A largely nonpolar protein surface interrupted by charged side chains poses a double problem: a partner must cover the hydrocarbon while leaving each charge either paired or in contact with water. The large ribosomal subunit protein uL10 of Halorhodospira halophila presents such a site, where helices rich in leucine and methionine adjoin strands bearing aromatic rings, with arginine, lysine and glutamate among them.

The target sequence is: MGLSLEQKKAMVQEVAAVAQEALTAVSAEYRGLTAGEMDQLRAQAREQGVYLRVVKNTLARRAVAGTEFECMTEGFYGPLLLAFSQDDPGAAARLVRDFRKKNESLVVRNVAFGGTLYGPEHLDRLASLPTRDEALSKLMATMRAPVQKLATTTNEVPGKLVRTLAAVRDAKEAA

The starting binder, a 64-residue miniprotein with two helices, is: SPIEADLEKYYRRAGMGIINAIMKAFKASLLRKGYSKAERRRLSREFYSELMIAMKAFARKLAQ

Here is the predicted structure of the unmutated complex.
Amino acid sequence: MGLSLEQKKAMVQEVAAVAQEALTAVSAEYRGLTAGEMDQLRAQAREQGVYLRVVKNTLARRAVAGTEFECMTEGFYGPLLLAFSQDDPGAAARLVRDFRKKNESLVVRNVAFGGTLYGPEHLDRLASLPTRDEALSKLMATMRAPVQKLATTTNEVPGKLVRTLAAVRDAKEAA
Amino acid sequence: SPIEADLEKYYRRAGMGIINAIMKAFKASLLRKGYSKAERRRLSREFYSELMIAMKAFARKLAQ
């Protein structure tokens, strides 16, 4: 696309800001998607809190330089789409996996997590991760045993702590 | 595998946030209930140790 110098700078800055705070990223080829299918993907990304951008390869390389996603640069060729997860490590992978069930023209190239580049075969592993809320609920359930053990040892458990753990667990399970 | 190690590291970091919040509430409760400084330090160390053991086991299991 024929972006001006200022538009190119703005795009690099926008993507770089996202890349600096993101947990995971997915890169994919979008060539086979219709405009309508792309619009659907963008709508789903917005709904699920995934930053989605079609980015020229040279701009993408500049944007991820110095971030944990710099490792993705070796996969930046051809028509490139980037998806970033902010709070939920599986969100971008899940978005892409679910979209591909009906739109196989979206071809996964890489996933990136923890500063490491992974091949497309790892998409399902990241997509299967619990949501942030589910993981929090499971962790709180795991913490119940040490809280109960402390109560037995001290003959007392802080009521606020017990009520807080119970309330968080109950709210997550009801959802 | 490398992805399992990266996931375990992520879940440990997330778990530390939860542990810190729990410890803050616990220490505040001990102070309100009138525990001595020595008792609060001892109980806090014991509780923190148990939370860390549980969190590390959680992080490992979830990363697999």

All structures and outcomes here are computed predictions, and none has been measured in a laboratory.

In the starting model, the beginning of the binder's first helix lies against target F113 and Y118. Both helices then cover the nonpolar stretch from target L139 to L150, and the end of the second returns to target R125. Each design carries one binder mutation and is compared with the incumbent, the best design so far.

The variant with E to Q at position 46 is predicted to bind about as tightly as the incumbent, here the starting binder. This second-helix glutamate has no persistent partner, and glutamine only grazes target L150. Although contacts shift elsewhere, the charge appears to matter little at so peripheral a position. E46 stays.

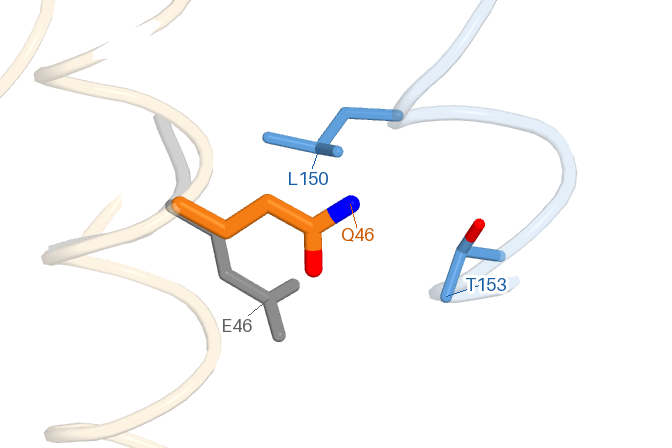
E to Q at position 46 near target L150 and T153, with the old side chain in gray, the new one in orange and target residues in blue. Throughout, dashed lines are the polar contacts of just the one model drawn; some don't hold up in repeat predictions, and the text doesn't count them.

The design with A to Q at position 63 is a weaker predicted binder than the incumbent and is set aside. Near the end of the second helix, the backbone of A63 hydrogen-bonds to target R125. With glutamine, only a glancing contact remains, and the arginine pairs with binder E4. The longer side chain may disturb the way the helix end receives R125.

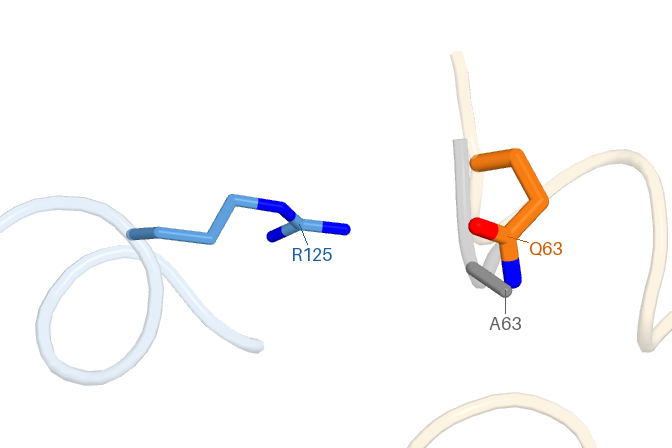
A to Q at position 63, shown with target R125.

Carrying Y to Q at position 11, the modelled complex appears less stable than the incumbent, so Y11 is retained. This first-helix tyrosine lightly contacts target L129, P130 and A135. Its ring may provide useful nonpolar cover, but the variant cannot be placed reliably on the target, which leaves the cause uncertain.

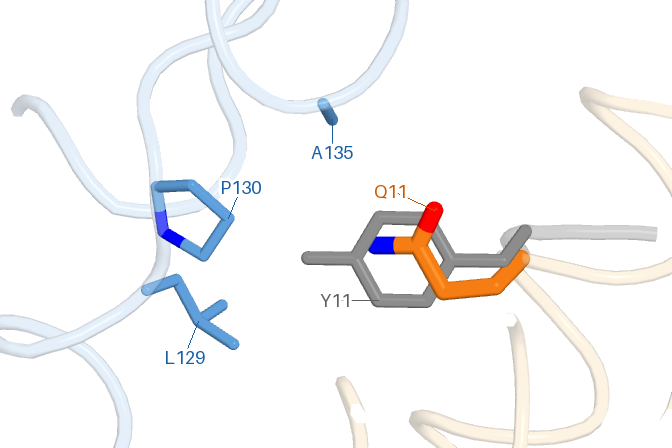
Y to Q at position 11, shown with target L129, P130 and A135.

With D to E at position 6, the binder is expected to hold the target about as tightly as the incumbent does. The first-helix aspartate rests on target F113 and hydrogen-bonds to T116 and Y118. Glutamate lies against F113 and G114 without those bonds, and the backbone bonds from binder P2 and I3 to target Y118 also disappear. New contacts from binder L7 and Y10 may compensate. D6 stays.

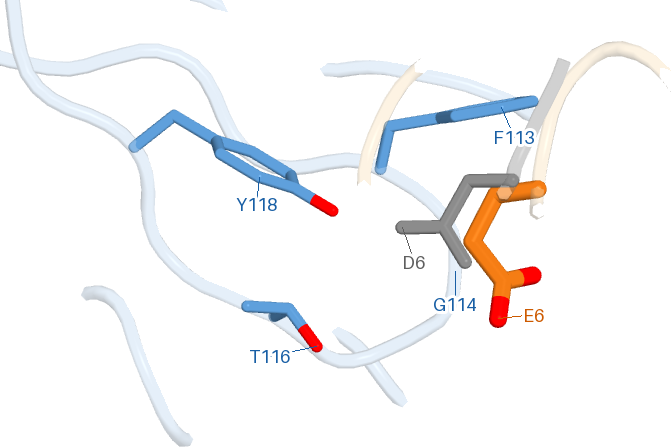
D to E at position 6, beside target F113, G114, T116 and Y118.

The variant with I to L at position 3 is a stronger predicted binder and becomes the incumbent. At the start of the first helix, both isomers contact target Y118, H122 and L126 and form a backbone hydrogen bond to Y118. Leucine also reaches target R125. Since size and polarity hardly change, the likely explanation is shape: branching one carbon farther from the backbone seems to suit this patch.

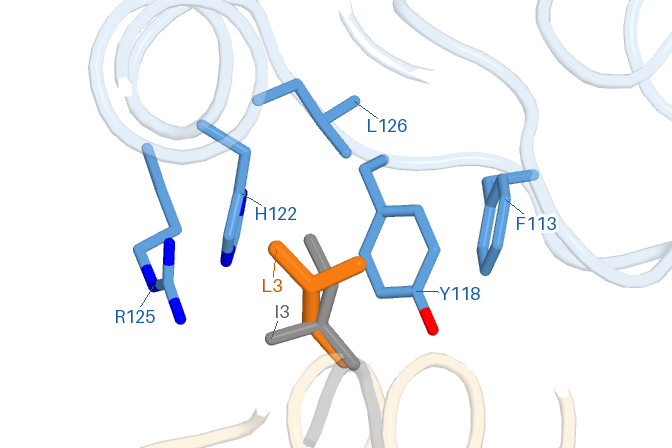
I to L at position 3, among target F113, Y118, H122, R125 and L126.

Carrying F to L at position 47, the computed complex appears as stable as the incumbent. From the second helix, either side chain meets target P146, V147 and L150, which suggests that this patch has no particular need for an aromatic ring. F47 is kept.

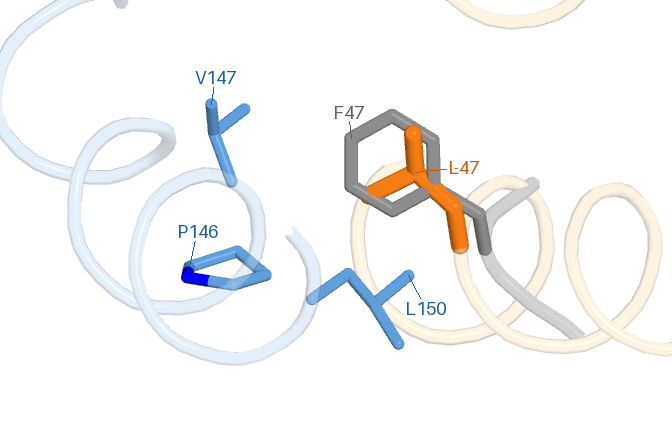
F to L at position 47, against target P146, V147 and L150.

The design with K to N at position 33 is predicted to bind about as tightly as the incumbent and is not adopted. Lysine, at the end of the first helix, lies against target E156, whereas asparagine meets target K160. One peripheral contact apparently serves as well as the other.

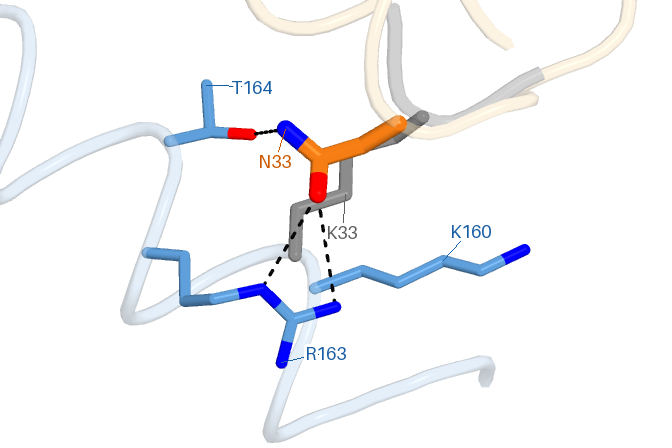
K to N at position 33 near target K160, R163 and T164, with the old binder superimposed on the new pose.

The variant with A to S at position 54 is no different from the incumbent in predicted binding. This second-helix alanine brushes target T142, M143 and P146, and serine keeps light contact with T142 and P146. The added hydroxyl finds no hydrogen-bond partner on the target, and A54 remains.

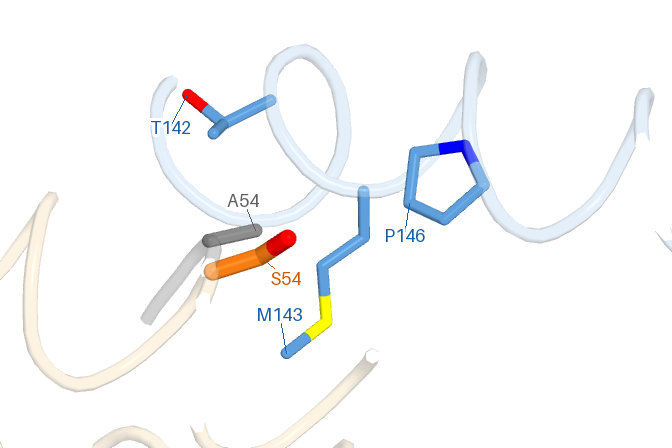
A to S at position 54, facing target T142, M143 and P146.

With A to D at position 63, the modelled complex appears far less stable than the incumbent, and the mutation is dropped. As with glutamine, the backbone hydrogen bond to target R125 is lost and the arginine pairs with binder E4. Aspartate itself forms no salt bridge with it. Both results point to a helix end that is sensitive to side-chain changes, and aspartate may add a penalty because negative charge is generally unfavorable at a helix's C-terminus.

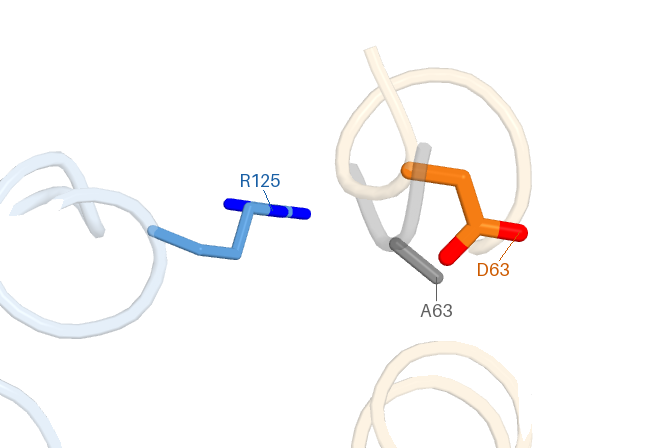
A to D at position 63, shown with target R125.

The design with A to E at position 14 is predicted to bind more tightly than the incumbent and replaces it. Alanine at this first-helix position makes no lasting contact, while glutamate extends to target R132 and forms a salt bridge. The gain plausibly comes from engaging a part of the target that a methyl group cannot reach.

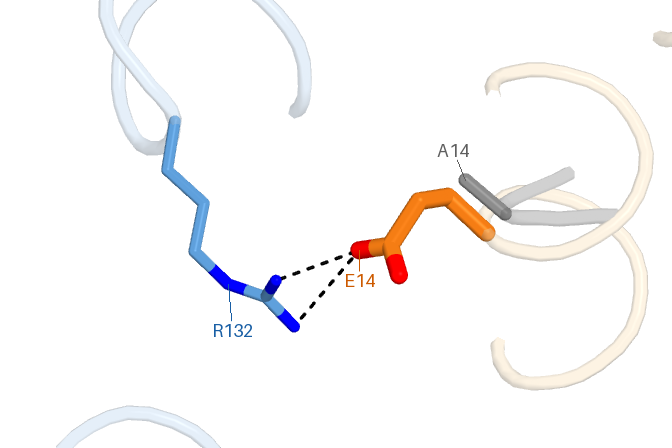
A to E at position 14, shown with target R132.

The variant with F to E at position 58 is a far stronger predicted binder, so the incumbent now carries L3, E14 and E58. On the second helix, phenylalanine lies against target K138 and L139. Glutamate preserves both contacts and adds T142, while binder Y11, I18 and L62 gain contacts with target A135, M143 and L139, respectively. A slimmer side chain may let the helices settle better, and a carboxylate may suit the neighboring lysine. No salt bridge to K138 appears, however, and the contacts do not separate these explanations.

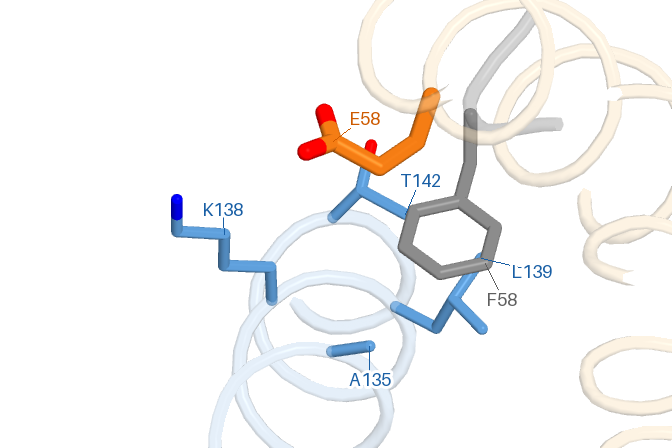
F to E at position 58, beside target A135, K138, L139 and T142.

Carrying F to Q at position 47, the complex is computed to be as stable as the incumbent. Glutamine keeps the contact with target L150, loses that with V147 and hydrogen-bonds to the backbone of P146, while binder I22 takes up V147. The position thus seems to accept aromatic, aliphatic or neutral polar side chains that reach L150. F47 stays.

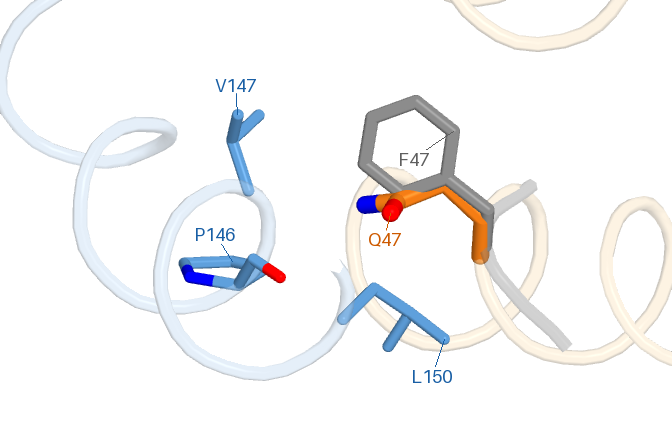
F to Q at position 47, against target P146, V147 and L150.

With G to S at position 15, the binder is expected to hold the target far less tightly than the incumbent does, so glycine is retained. Either residue, on the first helix, only skims target L139 and M143, and these contacts do not explain the loss. Farther away, binder R32 approaches the like-charged target K160, and binder E50 leaves target P146. Even a small side chain here may alter how the helices sit, though this is conjecture.

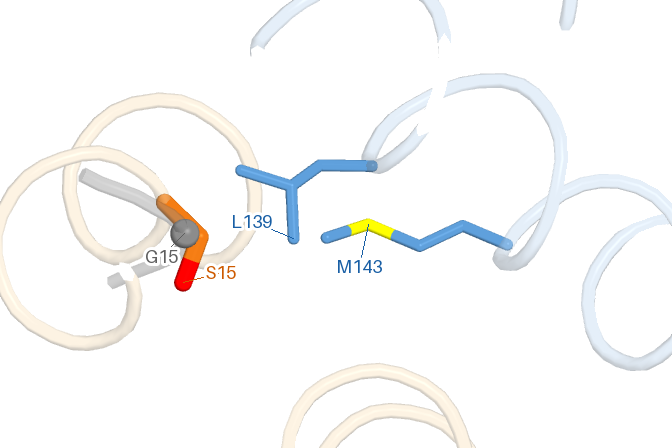
G to S at position 15, facing target L139 and M143.

The design with A to V at position 54 matches the incumbent in predicted binding. Alanine by now rests against target T142 and P146, and valine adds M143. The extra nonpolar contact may be offset by valine's lower helix propensity or by small losses elsewhere, including the hydrogen bond from binder Y35 to the backbone of target T154. A54 is kept.

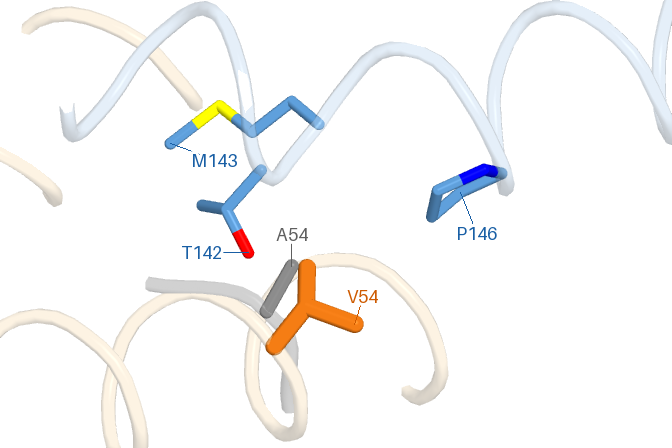
A to V at position 54, facing target T142, M143 and P146.

When D to E at position 6 is made in the present incumbent, the modelled complex appears as stable as before. Glutamate again gives up the hydrogen bonds to target T116 and Y118 and lies against F113 and G114. The same result in two backgrounds suggests that these bonds are replaceable. D6 remains.

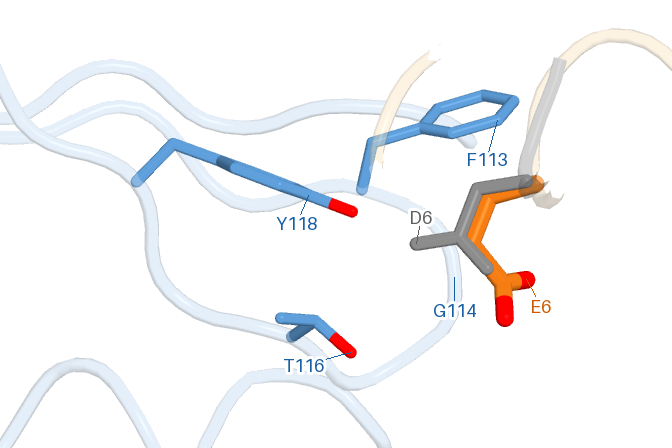
D to E at position 6, shown with target F113, G114, T116 and Y118.

The variant with E to I at position 14 is predicted to bind about as tightly as the incumbent, which keeps E14. Glutamate pairs with target R132 and contacts L136, whereas isoleucine lies against R132 and L139. The salt bridge is therefore dispensable. The advantage over alanine probably lies in reaching this surface, where arginine offers both a charged tip and a hydrocarbon stem.

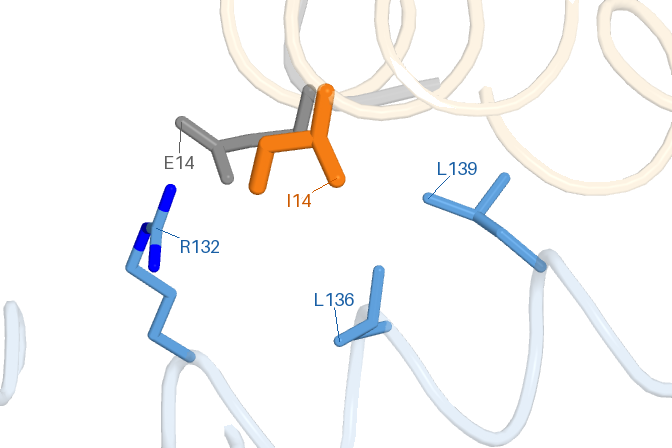
E to I at position 14, beside target R132, L136 and L139.

The design with P to I at position 2 is a far weaker predicted binder than the incumbent and is set aside. The backbone of P2 hydrogen-bonds to target Y118, but isoleucine instead contacts T116. Binder L3 also loses its backbone bond to Y118 and its contact with target H122, and binder I18 leaves target M143. The backbone bonds alone are an unlikely cause, since their loss is tolerated in the first design with glutamate at position 6. More probably, proline's rigid ring sets the start of the helix and positions the residues that follow.

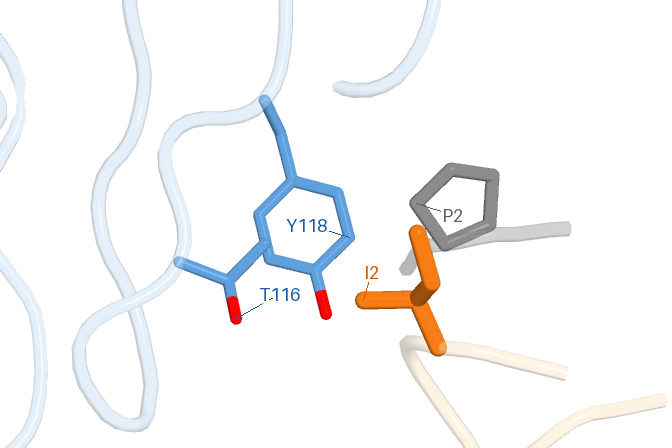
P to I at position 2, near target T116 and Y118.

The best design overall combines I to L at position 3, A to E at position 14 and F to E at position 58. It is predicted to bind far more strongly than the starting binder, and its interface is modelled with confidence.

Its sequence is: SPLEADLEKYYRREGMGIINAIMKAFKASLLRKGYSKAERRRLSREFYSELMIAMKAEARKLAQ

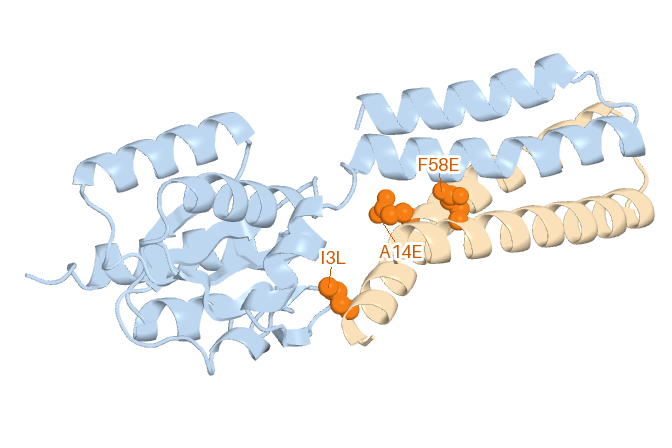
The whole final complex, with the target in pale blue, the binder in pale orange and the side chains that differ from the start as orange spheres.

For this target, the predictions favor a nonpolar central face with both ends of the binder closely fitted. In the model, binder I18, I19, L51 and M55 surround target M143, F26 and F47 cover target L150, and L7 and Y10 cover target F113, although of these only position 47 has been varied. At the beginning of the binder, proline at 2 and leucine at 3 suit the surface around target Y118, and tyrosine is preferred to glutamine at 11. Position 14 benefits from a side chain that reaches target R132, whether glutamate or isoleucine. At 58, beside target K138, glutamate is strongly preferred to phenylalanine.

Binder positions 6, 33, 46, 47 and 54 tolerate the mutations tried, so a hydrogen bond or contact gained or lost there is a poor guide to predicted affinity. The predictions weigh most heavily against isoleucine in place of proline at 2, serine in place of glycine at 15, and aspartate at 63, where glutamine is also unfavorable. They favor keeping glycine at 15 opposite target L139 and M143, and alanine at 63 with its backbone available to target R125.